The target is a protein from Cucujiformia, a group of beetles, annotated as containing a U2A'/phosphoprotein 32 family A C-terminal domain. The sequence used here may be only one domain of it.

Target sequence: MFFFCFSINKINSLADFQYCKRLEELYIRQNDIRDLNEVVYLQNLSNLKNLWLGENPCSNTEGYRRAVLKALPQLQKLDNIAVTQEELRDAQRNGR

The binder is a helical minibinder of 87 residues, starting as: MESSSEEIRKLFEEKKEEFKEMAEEIPEVGENPEEQVEQLMEVFNEISMEFLEILSKGEGSKELKELHNDMTRFFRRILKRFVKRLQ

The predicted pose of the binder on its target:
Amino acid sequence: MFFFCFSINKINSLADFQYCKRLEELYIRQNDIRDLNEVVYLQNLSNLKNLWLGENPCSNTEGYRRAVLKALPQLQKLDNIAVTQEELRDAQRNGR
Amino acid sequence: MESSSEEIRKLFEEKKEEFKEMAEEIPEVGENPEEQVEQLMEVFNEISMEFLEILSKGEGSKELKELHNDMTRFFRRILKRFVKRLQ
Repeated sequence: MFFFCFSINKINSLADFQYCKRLEELYIRQNDIRDLNEVVYLQNLSNLKNLWLGENPCSNTEGYRRAVLKALPQLQKLDNIAVTQEELRDAQRNGR
Repeated sequence: MESSSEEIRKLFEEKKEEFKEMAEEIPEVGENPEEQVEQLMEVFNEISMEFLEILSKGEGSKELKELHNDMTRFFRRILKRFVKRLQ
């Protein structure tokens, strides 16, 4: 299992992780990620299955979960809540 | 859990030095940057596993949380500088 825990660290960007291709789990709860578009940096992390991004400013955005799942369809769990196929279909449908 | 705290502290200092040496010895831009980033992150992952295990047992302390934050800031600072050179 390959995971990183950066919780409670005032991190404001996800760009540093874009080269960590073996990353399976990223715990970055309680940081300072303000722009939800930051999750695009994780898009090519095909092994990323579990993301904890809650308690960041971006997590207060309307449609947060849907937007994250649209950008990162490889996730199996987001903020400790299992991702369903129905959620993934809904995220792609509205995110044309 | 004093033994675990001291073990984590020693591991952090050991990995901190290893991480610093690896970052300073990495070749110029144009080599194999993806693999070098992965090597640096493996060092951080090892110590992160130990912290998570202690925290999951409810044995974390204020000192351990502060050490984890210091470790995270140190590794992130070096990694960020390295990643910038590879973009």

The site lies at the target's N-terminal end, where a strand from F2 to C5 leads through a loop to helical D16 and F17, then another loop from Y19 to R22. Every structure and outcome here comes from computer prediction, with no binding measured.

Trial 1. The starting design, the first running best, has no reliable placement on the target, so its contacts are unknown. What does N45I, in binder helix 2, do?

Result: A predicted loss. The placement stays uncertain, so contacts cannot explain why isoleucine does worse than a polar amide. N45 stays.

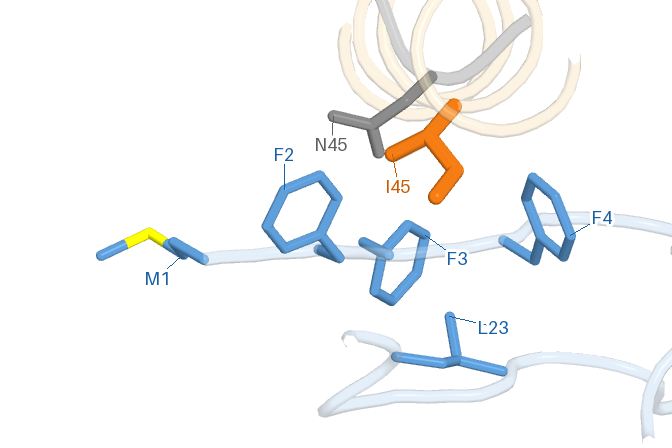
N45I near target M1, F2, F3 and F4, with the old side chain gray, the new one orange and target residues blue. Dashes in these pictures mark polar contacts in a single prediction; the text follows the consensus of the predictions, so the two can differ.

Trial 2. T72, in binder helix 3, has no known partner either. What if T72G removes its side chain?

Result: No predicted change. Glycine tends to destabilize helices, but no cost shows in this still unplaced binder. T72 is retained.

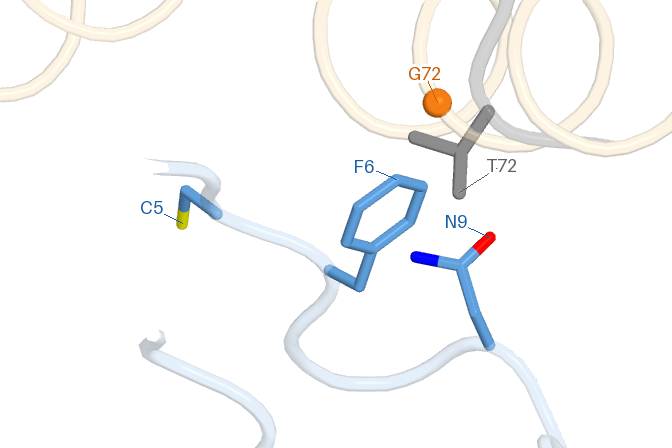
T72G near target C5, F6 and N9.

Trial 3. How does E38L fare, trading a helix 2 charge with no established contacts for a hydrophobic group?

Result: The prediction is a loss, and E38 stays. Without a dependable arrangement of the chains, the cause is unclear.

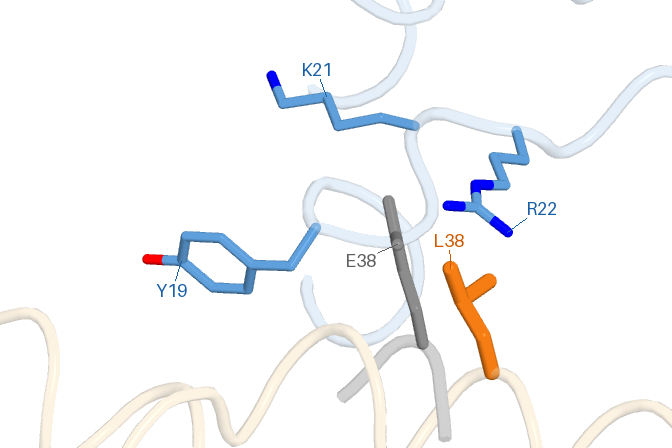
E38L near target Y19, K21 and R22.

Trial 4. What follows from V83Y, which puts an aromatic ring at a helix 3 position with no assigned partner?

Result: A predicted draw. The added bulk does not settle the binder on the target, and the starting design remains the running best.

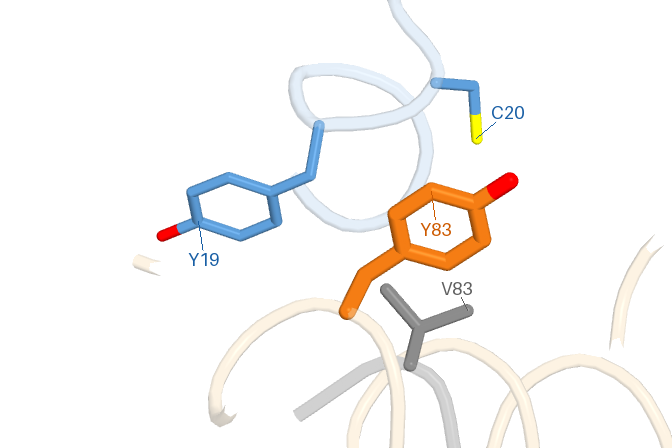
V83Y near target Y19 and C20, with the old binder overlaid on the new pose.

Trial 5. V37, in helix 2, also lacks known contacts. What comes of lengthening it by one carbon with V37I?

Result: A predicted gain, and V37I is carried forward. The binder now takes a credible position, with I37 against target Y19 and C20. The longer hydrophobic side chain probably reaches this patch more easily.

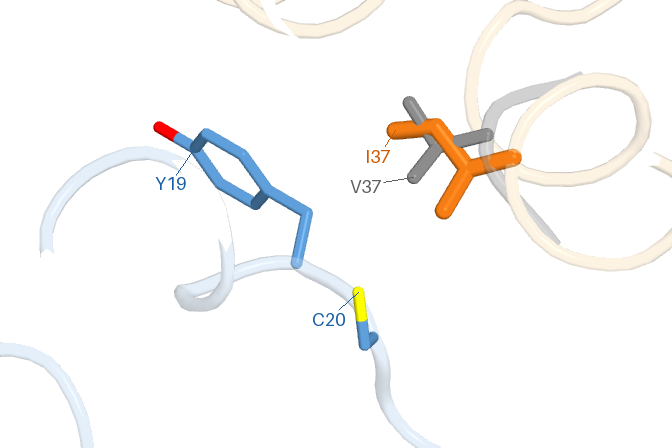
V37I with target Y19 and C20.

Trial 6. Binder M41, a turn further along helix 2, rests on target C20. What happens when M41A shortens it to a methyl group?

Result: A large predicted gain, and M41A joins the running best. The binder repositions, bringing A41 against target F2 and F4. Binder I37 trades target Y19 for F4, while binder E38 meets target F2 and forms a salt bridge with R22. Binder E42 gives up its bridge to that arginine, and binder L79 leaves target D16. Alanine likely lets the helix lie close to the strand's aromatic rings where methionine held it away.

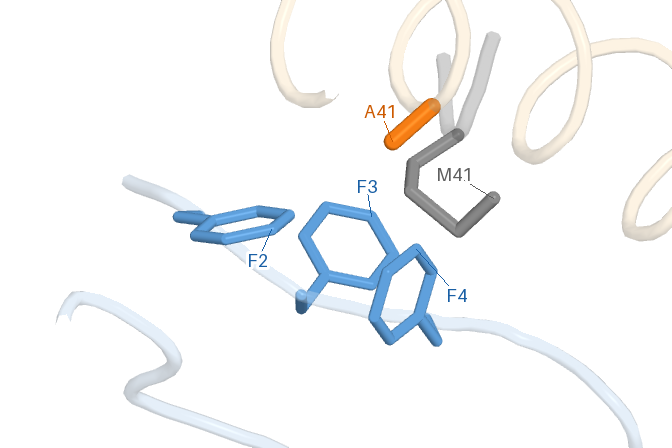
M41A with target F2, F3 and F4, the old binder overlaid on the new pose.

Trial 7. Binder M49, in helix 2, only grazes target F3 and C5. What is the effect of M49R?

Result: The model predicts a large loss and can no longer place the binder reliably. A charge may be unwelcome beside this hydrophobic strand, though the light original contacts hardly explain so much. M49 stays.

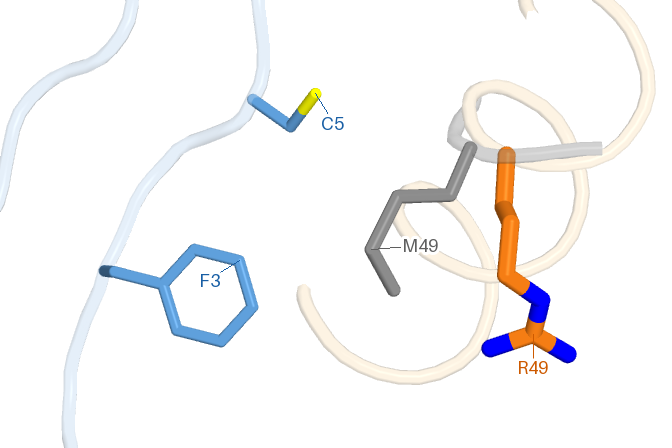
M49R near target F3 and C5, with the variant overlaid on the earlier pose.

Trial 8. Binder S48, in helix 2, lies against target C5 and hydrogen-bonds to its backbone. How does the larger amide of S48N do?

Result: It brings a large predicted loss and is dropped. N48 merely brushes target F3, and the binder slides. Binder I37 and A41 leave target F4, and binder E38 leaves F2, while contacts form at target Y19 and K21. In this design, the extra bulk seems to disturb the fit along the strand.

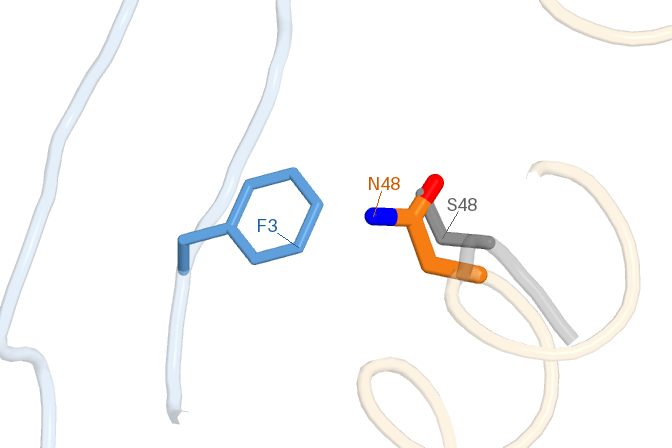
S48N with target F3, the old binder overlaid on the new pose.

Trial 9. In binder helix 3, H68 skims target S7, I8 and N9, and V83 sits against target Y19. What does H68Q+V83A do?

Result: A predicted gain, so both mutations are carried forward. Q68 lightly touches target N9, and A83 still meets Y19. Binder N69 gains contact with target K10, and binder T72 with target I11. Helix 3 may settle better with these smaller side chains, but neither mutation can be credited alone.

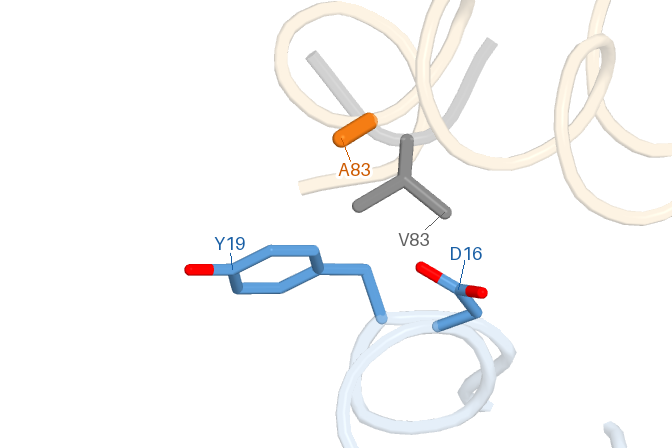
V83A with target D16 and Y19.

Trial 10. Binder N45 now lies along target F3, F4 and C5, hydrogen-bonding to the backbone of F3 and C5. Binder R76, in helix 3, touches target I11 and forms a salt bridge with D16. What about N45S+R76L?

Result: The pair gives a large predicted loss and is discarded. S45 keeps the bond to target F3 but loses C5. L76 contacts target F6, I11 and F17 but cannot pair with D16. The binder moves, pulling its L52 off target S7 and I8. The new hydrophobic contacts apparently fail to replace the polar ones, though this trial cannot divide the blame.

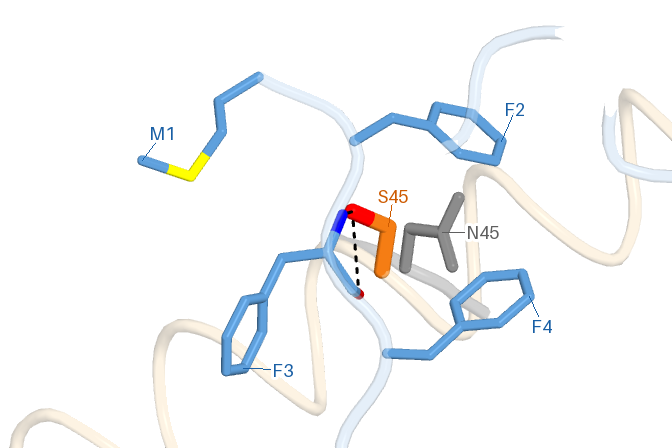
N45S with target M1, F2, F3 and F4, the old binder overlaid on the new pose.

Trial 11. Binder S48 bonds to the backbone of target C5, while binder T72 touches target F6, N9 and I11 and hydrogen-bonds to N9. How does S48N+T72S compare?

Result: The prediction is level, and the running best stands. N48 hydrogen-bonds to the target backbone at C5 and S7, and also to N9. S72 keeps target F6 and N9 but loses I11, and binder F51 reaches target I8. Asparagine at 48 evidently depends on context: either T72S or the mutations from trial 9 could explain why it fits here.

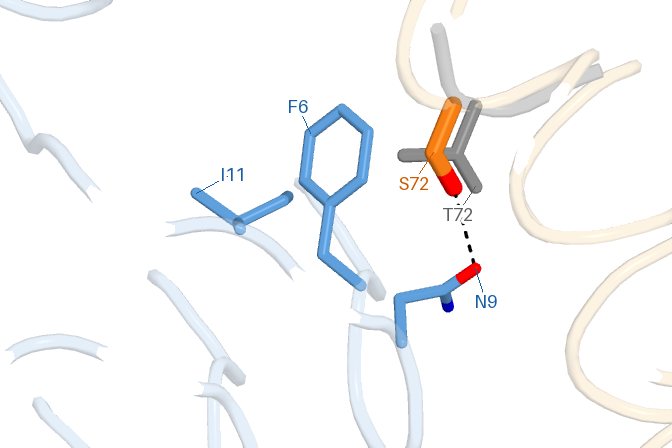
T72S with target F6, N9 and I11.

Trial 12. Binder R73, in helix 3, has no consistent partner on the target. What does reversing its charge with R73E do?

Result: Essentially no predicted change. E73 just grazes target I11, suggesting a peripheral position where charge matters little. R73 is retained.

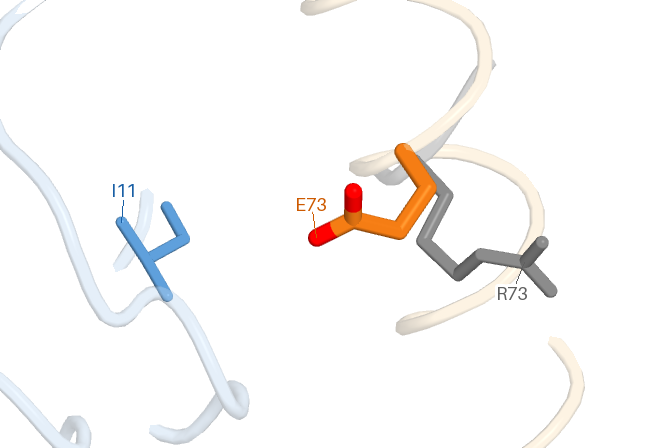
R73E with target I11.

Trial 13. Binder N45 bonds to the backbone of target F3 and C5, residues that binder M49 only brushes. What results from N45S+M49R?

Result: A large loss is predicted, and neither is kept. S45 retains the bond to target F3 but not C5. R49 rests on target F3 and bonds to the backbone of M1, so arginine can find partners here. Yet the binder is displaced, its E38 leaving target F2 and its L52 leaving S7 and I8. Either mutation could be responsible.

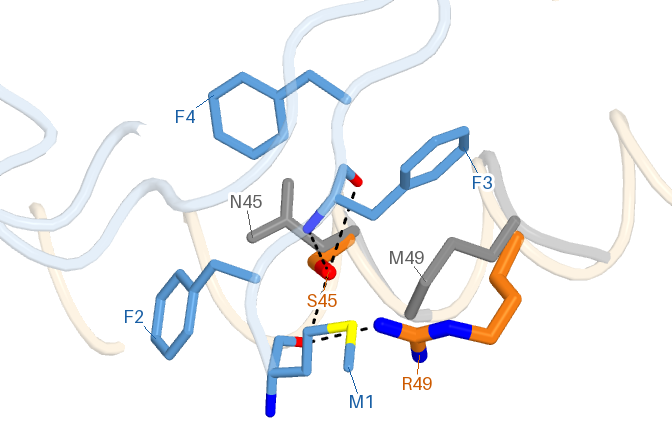
N45S+M49R with target M1, F2, F3 and F4, the old binder overlaid on the new pose.

Trial 14. What does N45S do alone, replacing the binder amide that bonds to target F3 and C5?

Result: Again a large predicted loss, so N45 stays. S45 bonds to the target backbone at M1 and F3 instead, and the binder changes position. Its E38 loses target F2 and the salt bridge to R22, bonding to the backbone of K21 and R22. Asparagine's amide can both donate and accept hydrogen bonds, which probably fixes the helix's alignment with the strand as a short hydroxyl cannot. N45S alone could therefore account for trials 10 and 13.

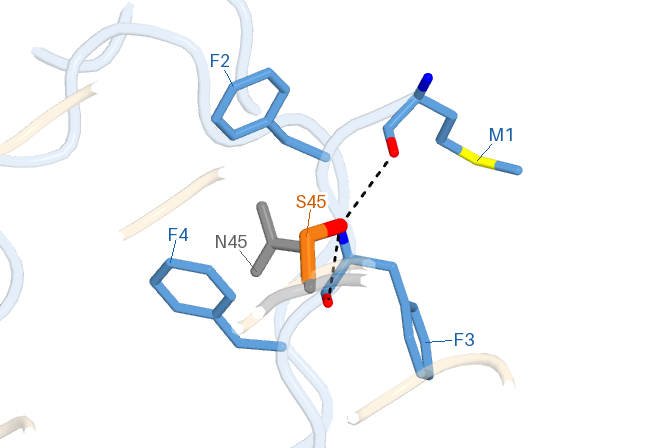
N45S with target M1, F2, F3 and F4, the old binder overlaid on the new pose.

Trial 15. Binder E38 touches target F2 and pairs with R22. Binder N69, in helix 3, lies against target K10 and bonds to its backbone. How does E38D+N69D fare?

Result: The outcome is a large predicted loss, with no trustworthy placement, and both are dropped. Aspartate has less reach than glutamate and lacks asparagine's side-chain hydrogen-bond donor. Either difference might matter, but their shares are unknown.

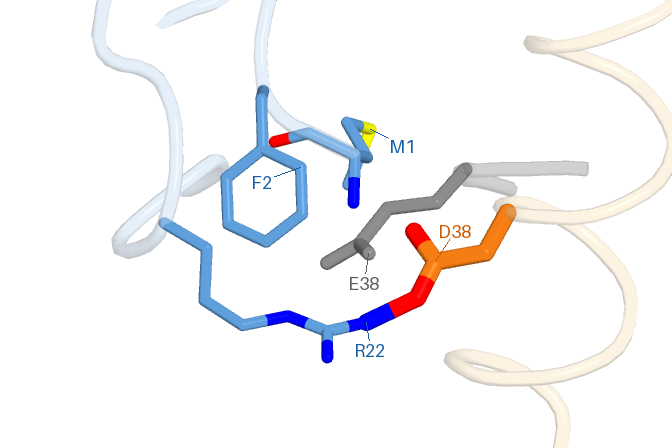
E38D near target M1, F2 and R22.

Trial 16. Binder T72 touches target F6, N9 and I11. What happens when T72S alone removes its methyl group?

Result: A predicted tie, leaving T72 in place. S72 keeps only target F6. Binder R76 adds contact with target F6 and D16, and binder M49 with F3, while binder K80 loses some contact with D16. These adjustments may compensate, and the hydrogen bond to target N9 appears dispensable.

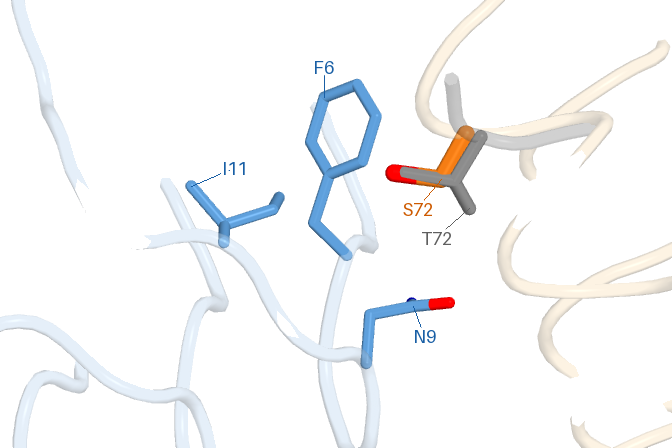
T72S with target F6, N9 and I11.

Trial 17. What does E38Q do, keeping the length but removing the charge of the binder residue that meets target F2 and R22?

Result: It produces a large predicted loss and is not adopted. Q38 still rests on target F2, but the salt bridge to R22 is gone, and binder K80 loses its own with target D16. The negative charge at 38 thus seems important, and hydrophobic contact with F2 insufficient.

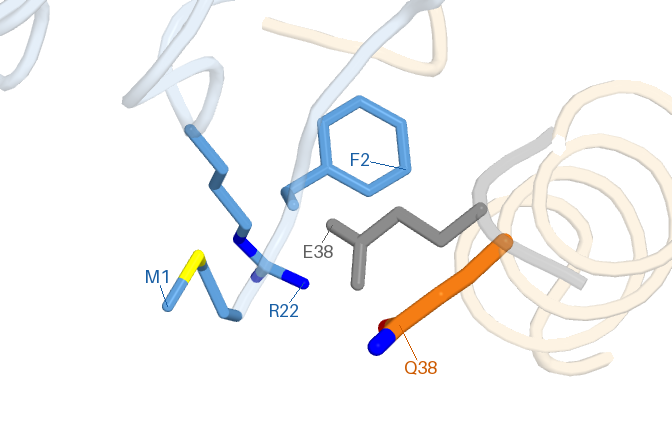
E38Q with target M1, F2 and R22.

Trial 18. Binder M71, in helix 3, makes no regular contact with the target. What is the effect of M71A?

Result: A large predicted loss, so M71 stays. A71 has no regular target partner either, yet binder K80 loses its salt bridge to target D16 and binder Q87 leaves target Y19. Methionine may support helix 3 from within the binder, but direct contacts do not explain the result.

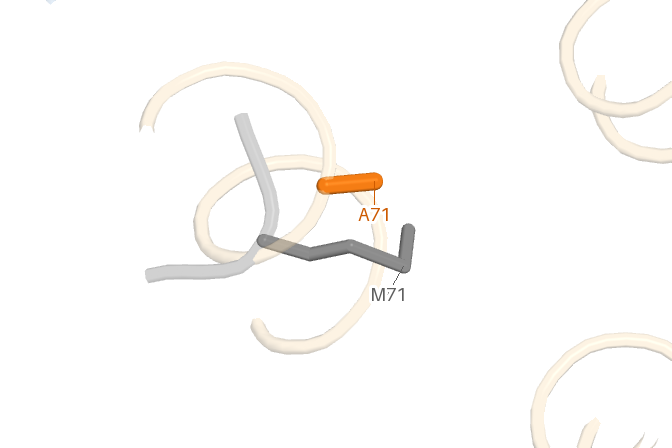
M71A, with no target residue close enough to be drawn.

Trial 19. Binder E38 pairs with target R22 and touches F2, while binder R76 pairs with target D16 and touches I11. What comes of E38D+R76L?

Result: This is a large predicted loss, and neither mutation is kept. D38 touches target M1 and R22 without a salt bridge, and L76 meets target I11 and F17. As the binder moves, its A41 leaves target F4, and its N45 and S48 lose their bonds to the C5 backbone. The missing charge pairs plausibly loosen the fit, though neither mutation is tested alone.

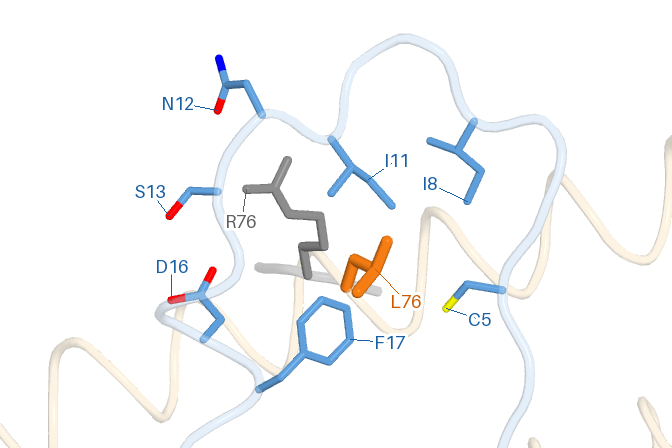
R76L with target I11, D16, F17 and neighboring residues.

The best design overall comes from trial 9 and carries V37I+M41A+H68Q+V83A. It is a large predicted gain over the start, with a confidently modelled interface.

Final sequence: MESSSEEIRKLFEEKKEEFKEMAEEIPEVGENPEEQIEQLAEVFNEISMEFLEILSKGEGSKELKELQNDMTRFFRRILKRFAKRLQ

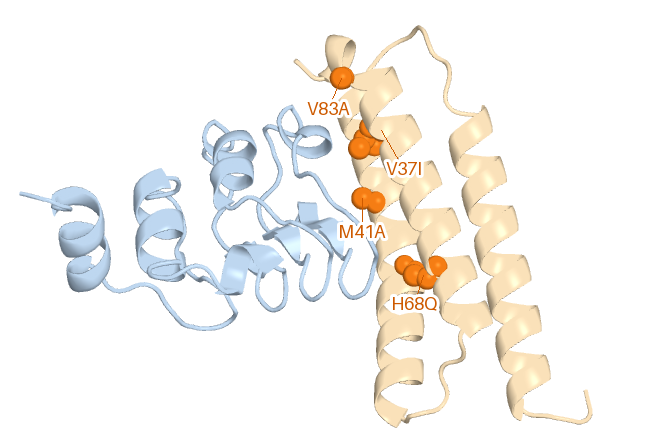
The whole final complex, with the target pale blue, the binder pale orange and side chains that differ from the start as orange spheres.

For this target, the predictions favor a helix lying close along the N-terminal strand. That calls for a small side chain at binder position 41 against target F4, asparagine at 45 to bond with the backbone of target F3 and C5, and serine at 48 beside C5, where asparagine is tolerated only in some contexts. Isoleucine at binder 37 helps establish a placement.

Hydrophobic binder residues surround these bonds: F44, F75 and L79 cover target F4, F6 and F17, while L52 and L55 meet target I8, although none of them is tested by mutation. Binder A83, L86 and Q87 lie against target Y19, with A83 favored only as a pair with Q68.

Among charges, the predictions favor glutamate at binder 38, opposite target R22. Binder R76 and K80 pair with target D16, and binder N69 bonds to the K10 backbone, though their individual worth is not isolated. Binder positions 72 and 73 tolerate the changes tried. The things to avoid in the binder, by these predictions, are methionine's bulk at 41, serine at 45, an uncharged residue at 38, arginine at 49, and trimming M71 to alanine just because it has no target partner.